# Design review: a nanobody against a DUF1801 domain-containing protein

The target is a DUF1801 domain-containing protein from a Chloroflexota bacterium.

Target sequence, possibly one domain of the protein: MADSAALEAGVNRLLEEHPPGLQAIERALRATIQAAFPSAIEQVDFGNKLIAFGHSMKIRGLLFAIIAHKEHVNLQLADGADLADPTGLIEGTGKRIRHVKIRSVEAASSPGVVALILAQLAARPAA

The site is a largely helical, nonpolar surface, and the binder is a 113-residue nanobody.

Starting binder: DVQLVESGGGLVQPGGSLRLSCAASESIFSNSVMAWYRQGPGEQRELVAVILINGTAFYADSVKGRFTISRDNAKNMVYLLMSNLRPEDTAVYYCNRLFGRPWGQGTQVTVSS

Backbone model:
Amino acid sequence: MADSAALEAGVNRLLEEHPPGLQAIERALRATIQAAFPSAIEQVDFGNKLIAFGHSMKIRGLLFAIIAHKEHVNLQLADGADLADPTGLIEGTGKRIRHVKIRSVEAASSPGVVALILAQLAARPAA
Amino acid sequence: DVQLVESGGGLVQPGGSLRLSCAASESIFSNSVMAWYRQGPGEQRELVAVILINGTAFYADSVKGRFTISRDNAKNMVYLLMSNLRPEDTAVYYCNRLFGRPWGQGTQVTVSS
Repeated sequence: MADSAALEAGVNRLLEEHPPGLQAIERALRATIQAAFPSAIEQVDFGNKLIAFGHSMKIRGLLFAIIAHKEHVNLQLADGADLADPTGLIEGTGKRIRHVKIRSVEAASSPGVVALILAQLAARPAA
Repeated sequence: DVQLVESGGGLVQPGGSLRLSCAASESIFSNSVMAWYRQGPGEQRELVAVILINGTAFYADSVKGRFTISRDNAKNMVYLLMSNLRPEDTAVYYCNRLFGRPWGQGTQVTVSS
């Protein structure tokens, strides 16, 4: 059970280090993940500078991460290499882990992004 | 097996409105994420709108603010209300569960002056 106040303070502290445009994208993507995955356990990882989402914080329970880059935000997908990707959004060369580059608030809430979040949930259901 | 029937398409002038309907042969919509797709001439099928089980909806940028996806689980129906239609919206429209198979016949929407 996450402490909502502590989580929100951590998210705000992480994101305030980023340019306002990236903050807006990160917050929109976070809201999209929360809408599609309301049971998510969410944690700010200050060491790796990301927000993690999963059924648990164990490696096999982690499904998504929000990671800021210089000019975009990545949605990391734990099983991205294996997901159905009808809009062709998935990038990367990892054996399993892949990502989607998100460059706008509008893209962060797109149906294609929602579809990938749901596909990842289906690929790695709660134990 | 679930059969899907799209309806409500037609010929409409730019700026017009249409309401598309999606009916299933079985009562499975209440437990499924539903979507509308479209395929324009010579184009790949694209995802237009998604509606979650709890009713939260997401839209492609090209239709946001003009299209509304909704569901009526009691009637086993999903709808797409399209307003302020543009020639670029001309396509065959399909509904399905997200990533579902098989596809229905779709319903043609043609927007021309």

Numbering is sequential along each chain, not by an antibody scheme. All structures and binding effects here are computed rather than measured.

At the start, binder L47, V50 and F58 gather around target P111, with F58 also reaching target S109 and V114. In the binder's CDR3, L98 meets target A115 and L118, while F99 spans target A84, P86, A115 and A119. Binder V33 rests on target L118, and binder D61 on target E106. Each round mutates the template, meaning the best design so far, and is compared with it.

## Round 1: F58Y

From what the model says, F58Y likely diminishes binding. The CDR2 phenylalanine lies against target S109, P111 and V114, whereas the tyrosine variant cannot be placed reliably. Its added hydroxyl may be costly to bury on this mostly nonpolar patch.

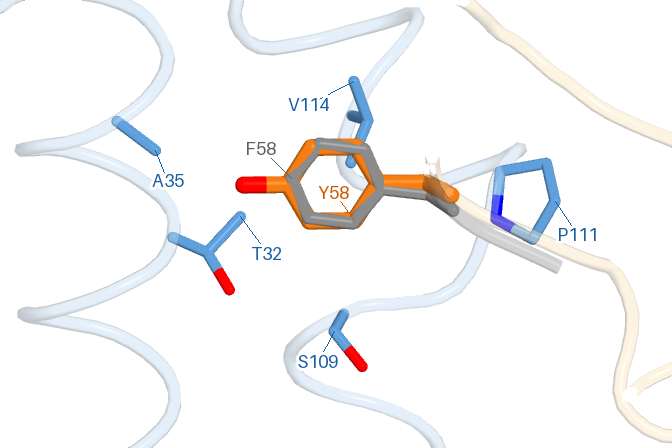
F58Y near target S109, P111 and V114, with the old side chain gray, the new one orange and target residues blue. Each close-up shows one of several predicted models, with close polar atoms joined by dashes; some don't hold up in repeat predictions, and the text doesn't count them.

## Round 2: S30R/I53A

As I read the prediction, S30R/I53A is a loss for binding. Neither binder S30 in CDR1 nor I53 in CDR2 touches the target consistently, yet the variant has no dependable binding mode. The contacts do not explain this result.

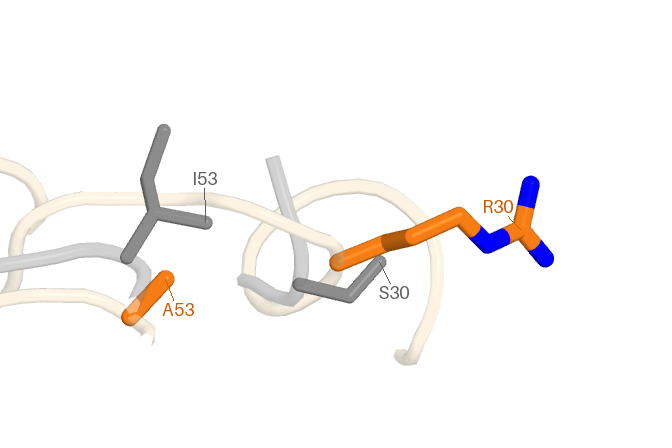
S30R/I53A, with no target residue close enough to draw.

## Round 3: F58H/F99W

Within the binder, the F58H/F99W change sharply decreases predicted affinity. The complex becomes uncertain. Histidine brings polarity to the ring that meets target P111, and tryptophan may be too bulky between target P86 and A115, but their effects cannot be separated.

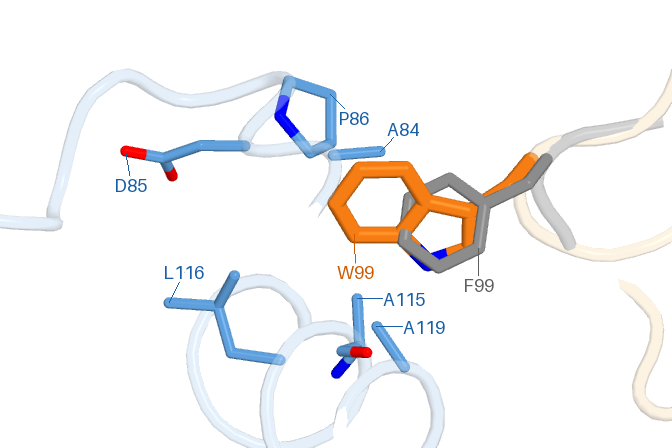
F99W laid onto the template's pose, near target A84, P86, A115 and A119.

## Round 4: F58Y/F99N

Grafting F58Y/F99N onto the template greatly loosens its modelled grip. No trustworthy pose emerges. The loss exceeds that of F58Y alone, so giving up the binder's ring against target A84, P86, A115 and A119 seems to add a cost in this background.

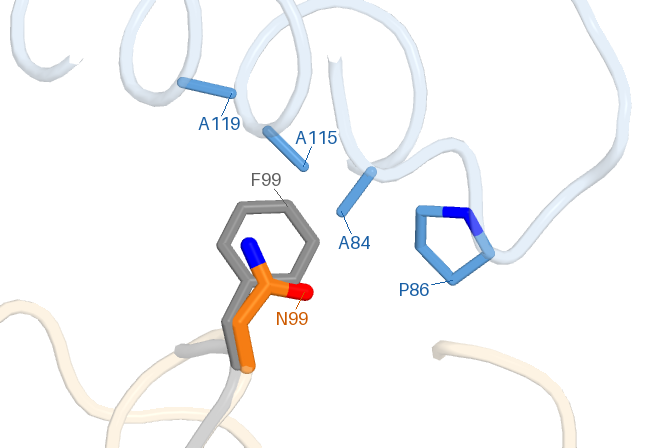
F99N laid onto the template's pose, beside target A84, P86, A115 and A119.

## Round 5: V50L/F58H

For mutant V50L/F58H, predicted binding is greatly diminished. Both original CDR2 side chains touch target P111, and the variant's placement is unresolved. A longer aliphatic chain and a more polar ring may each disturb the fit around that proline. The starting design remains the template.

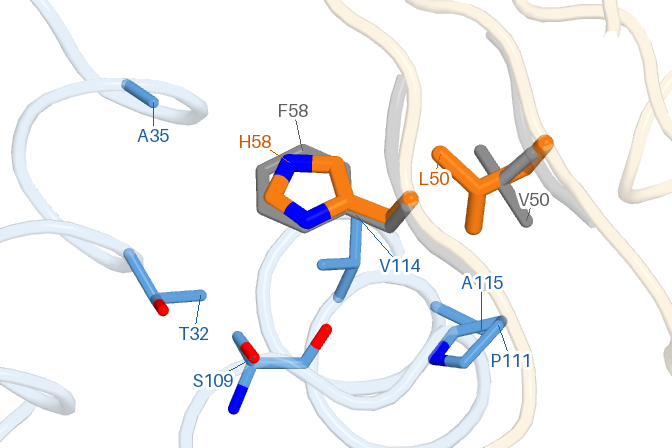
V50L/F58H laid onto the template's pose, around target S109, P111 and V114.

## Round 6: L98V/F99N

Swapping in L98V/F99N is expected to make a much stronger binder. The smaller binder V98 keeps the contacts with target A115 and L118, while binder N99 trades aromatic packing for a hydrogen bond to the backbone of target A115. Elsewhere, binder L52 gains contact with target A35.

A slimmer CDR3 may let the nanobody settle better against the helices. Since F99N is also part of the loss in round 4, its value appears to depend on context, and the credit belongs to the pair. This design becomes the template.

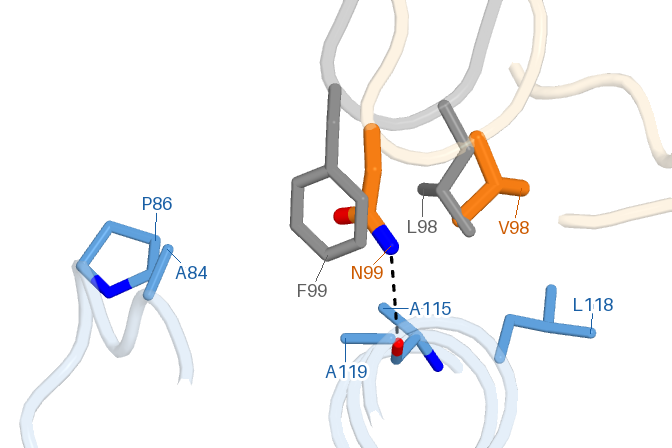
L98V/F99N with target A84, P86, A115, L118 and A119.

## Round 7: T56I

According to the model, T56I likely enhances binding. Binder T56 in CDR2 has no lasting contact, whereas isoleucine grazes target A35. Extra nonpolar surface beside the alanine's methyl group may help, though the contact is light. T56I is carried forward.

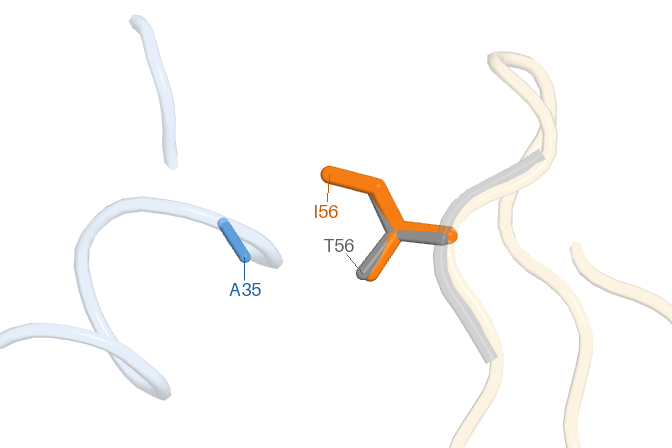
T56I beside target A35.

## Round 8: V98L/N99F

The way I see the prediction, V98L/N99F is a large loss for binding. In this reversion, binder L98 still meets target A115 and L118, and binder F99 lies on target A115 and A119, but the backbone hydrogen bond is gone. The larger side chains apparently do not compensate, and the template keeps V98 and N99.

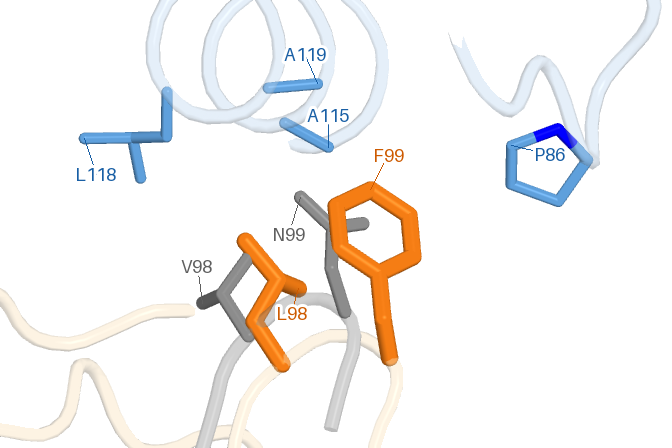
V98L/N99F with target P86, A115, L118 and A119.

## Round 9: F58L/N99D

The F58L/N99D change greatly decreases the binder's computed affinity. Binder F58, which in the template covers target T32, S109, P111 and V114, gives way to a leucine on target P111 and A115 in a different pose. Binder D99 only brushes target A122.

Aspartate lacks asparagine's amide donor, which could explain the lost hydrogen bond to target A115. Either mutation might drive the rearrangement.

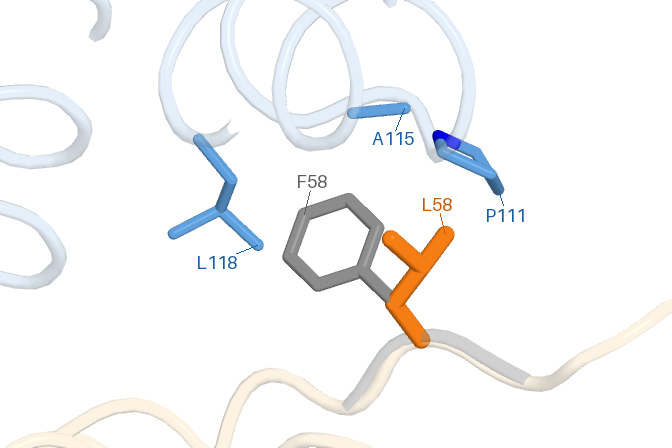
F58L near target P111, A115 and L118, with the old binder laid onto the new pose.

## Round 10: Y59Q

Grafting Y59Q onto the template is predicted to loosen its grip severely. Binder Y59 makes only glancing contact with target P111, yet the glutamine variant has no reliable placement. That contact hardly explains so large a loss; the tyrosine may instead support the shape of CDR2.

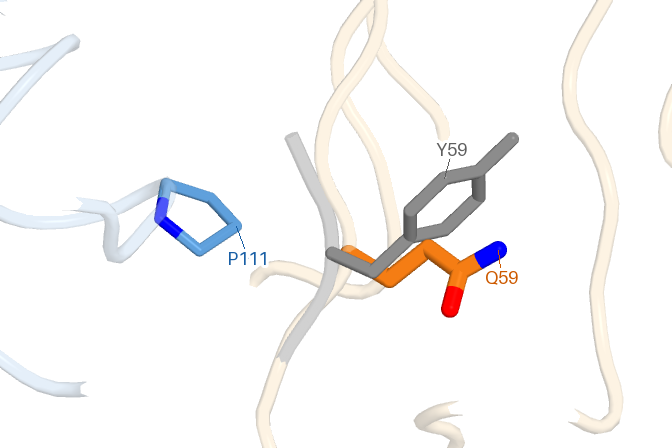
Y59Q laid onto the template's pose, beside target P111.

## Round 11: F58H/N99V

In mutant F58H/N99V, modelled binding is strongly diminished. The pose is uncertain, but valine's side chain cannot form the hydrogen bond to target A115, and histidine offers target P111 and V114 a smaller, more polar ring. Both could contribute.

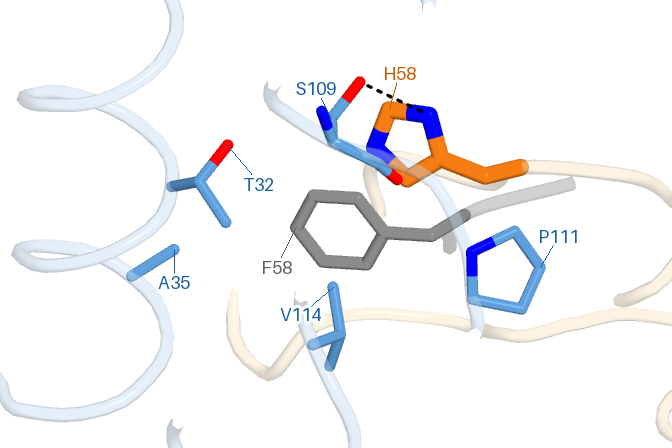
F58H with target T32, S109, P111 and V114.

## Round 12: F58W

Swapping in F58W is expected to leave a much weaker binder. The model no longer settles on a convincing complex. Tryptophan is still aromatic, so the likely problem is fitting its larger ring system among target T32, S109, P111 and V114.

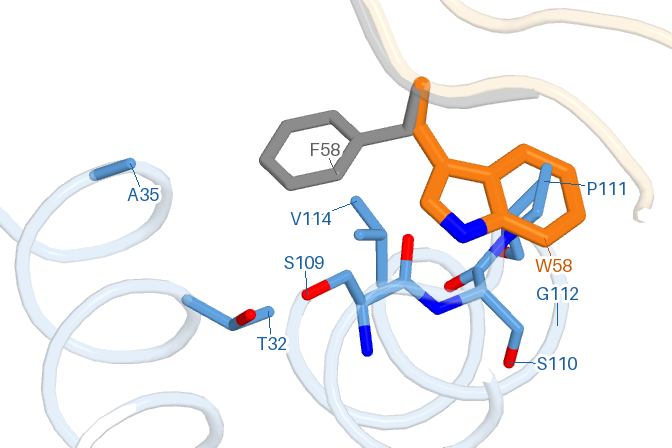
F58W laid onto the template's pose, among target T32, S109, P111 and V114.

## Round 13: L52M

The model suggests that L52M diminishes binding. Binder L52 in CDR2 rests on target A35, while methionine meets target A36 instead. Branched leucine may fit this alanine surface better than a longer, more flexible chain. The template keeps leucine.

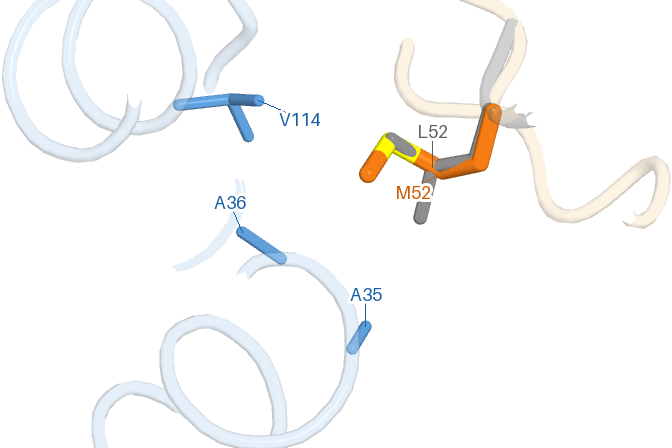
L52M with target A35, A36 and V114.

## Round 14: F58V

I read F58V as a large predicted loss for binding. The variant cannot be positioned with any certainty. Valine is nonpolar but probably too short to bridge target T32 and the patch around target P111, suggesting that hydrophobicity alone is not enough here.

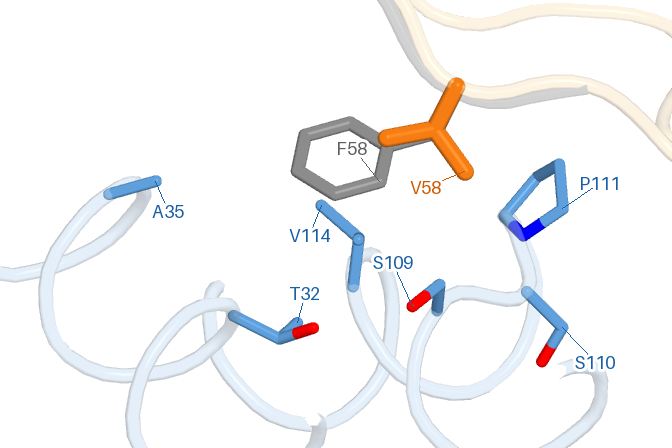
F58V laid onto the template's pose, near target T32, S109, P111 and V114.

## Round 15: L52W/V98Y

Within the binder, L52W/V98Y steeply decreases predicted affinity. Large aromatics replace binder L52, on target A35, and binder V98, on target A115 and L118, leaving the binding mode unclear. Crowding against the helices is plausible at either position.

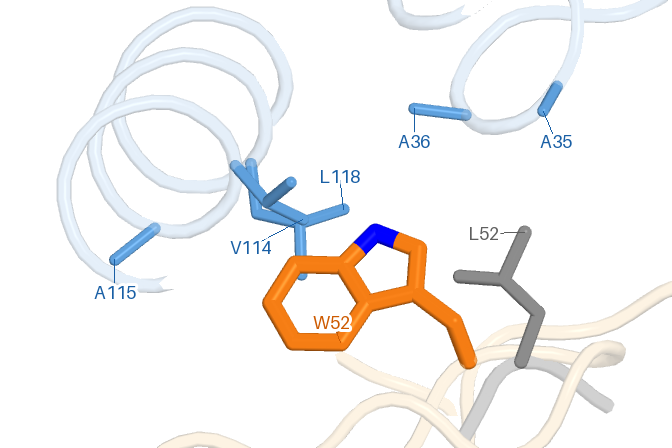
L52W with target A35, A36, V114, A115 and L118.

## Round 16: S30R/V33G

Grafting S30R/V33G onto the template improves its predicted grip. In the binder's CDR1, R30 makes no persistent contact, like the serine before it, and G33 gives up valine's contact with target L118. Meanwhile, binder L52 gains contact with target A36.

Removing the valine may give that leucine room to settle, but neither mutation is tested alone. Both enter the template.

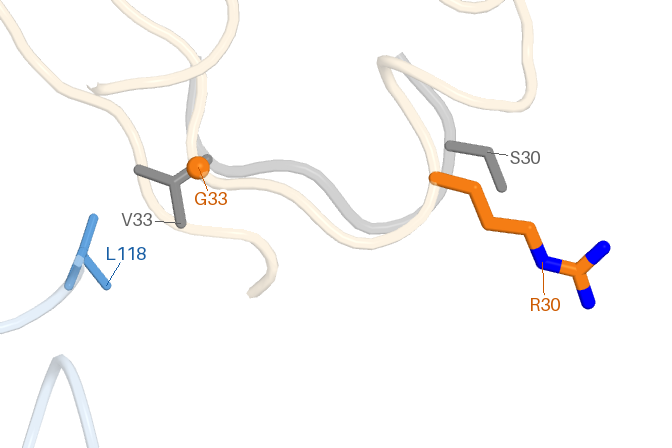
S30R/V33G with target L118.

## Round 17: M34L/I53A

For mutant M34L/I53A, predicted binding is essentially preserved. Neither binder position engages the target consistently before or after mutation, which fits the neutral result. The template stays as it is.

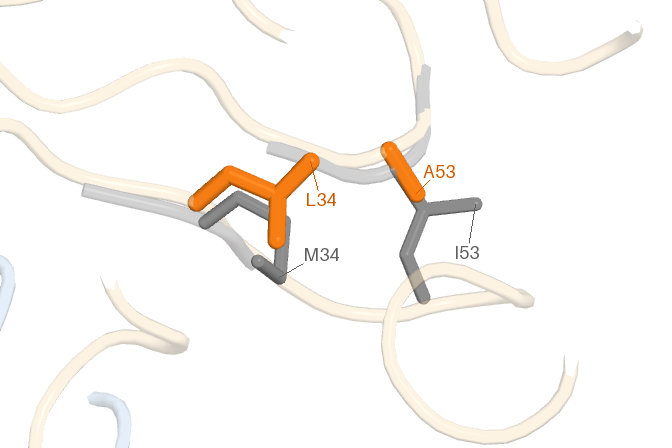
M34L/I53A, with no target residue near enough to show.

## The resulting design: S30R/V33G/T56I/L98V/F99N

The best design is the template from round 16. It is predicted to bind far better than the start, and its interface is modelled with confidence.

Final binder: DVQLVESGGGLVQPGGSLRLSCAASESIFRNSGMAWYRQGPGEQRELVAVILINGIAFYADSVKGRFTISRDNAKNMVYLLMSNLRPEDTAVYYCNRVNGRPWGQGTQVTVSS

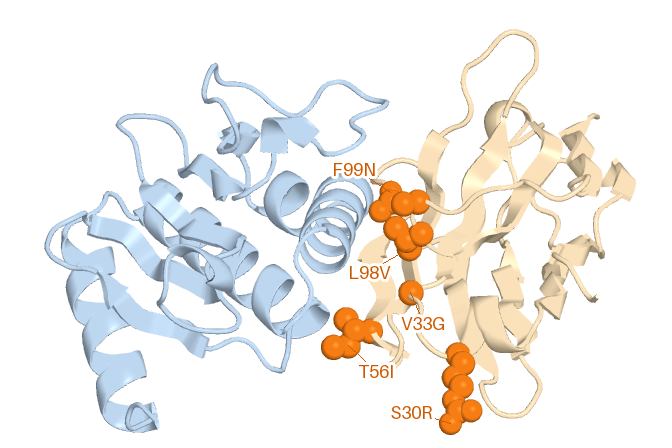
The whole final complex, with the target pale blue, the binder pale orange and side chains that differ from the start as orange spheres.

## What this target wants from a binder

The predictions favor a nonpolar cluster around target P111, made of binder L47, V50 and F58. Phenylalanine is the preferred side chain at binder position 58, where it also reaches target T32, S109 and V114. Tyrosine, tryptophan and valine each lower predicted binding alone, as does every combination containing histidine or leucine there.

In CDR3, they favor a compact hydrophobic residue paired with a neutral amide: binder V98 against target A115 and L118, and binder N99 hydrogen-bonded to the backbone of target A115. The evidence supports the two together.

CDR2 completes the modelled interface. Binder L52 covers target A35, A36 and L118, binder I56 rests on target A35, and binder N54 hydrogen-bonds to that alanine's backbone. Branched aliphatic side chains are favored at binder positions 52 and 56. Binder Y59 and the R30/G33 pair are also worth keeping, despite little or no direct contact.

The predictions argue against replacing binder F58 or putting methionine at binder position 52. Less firmly, because these mutations come only in pairs, they disfavor added bulk at binder positions 50, 52, 98 and 99, and aspartate or valine in place of binder N99.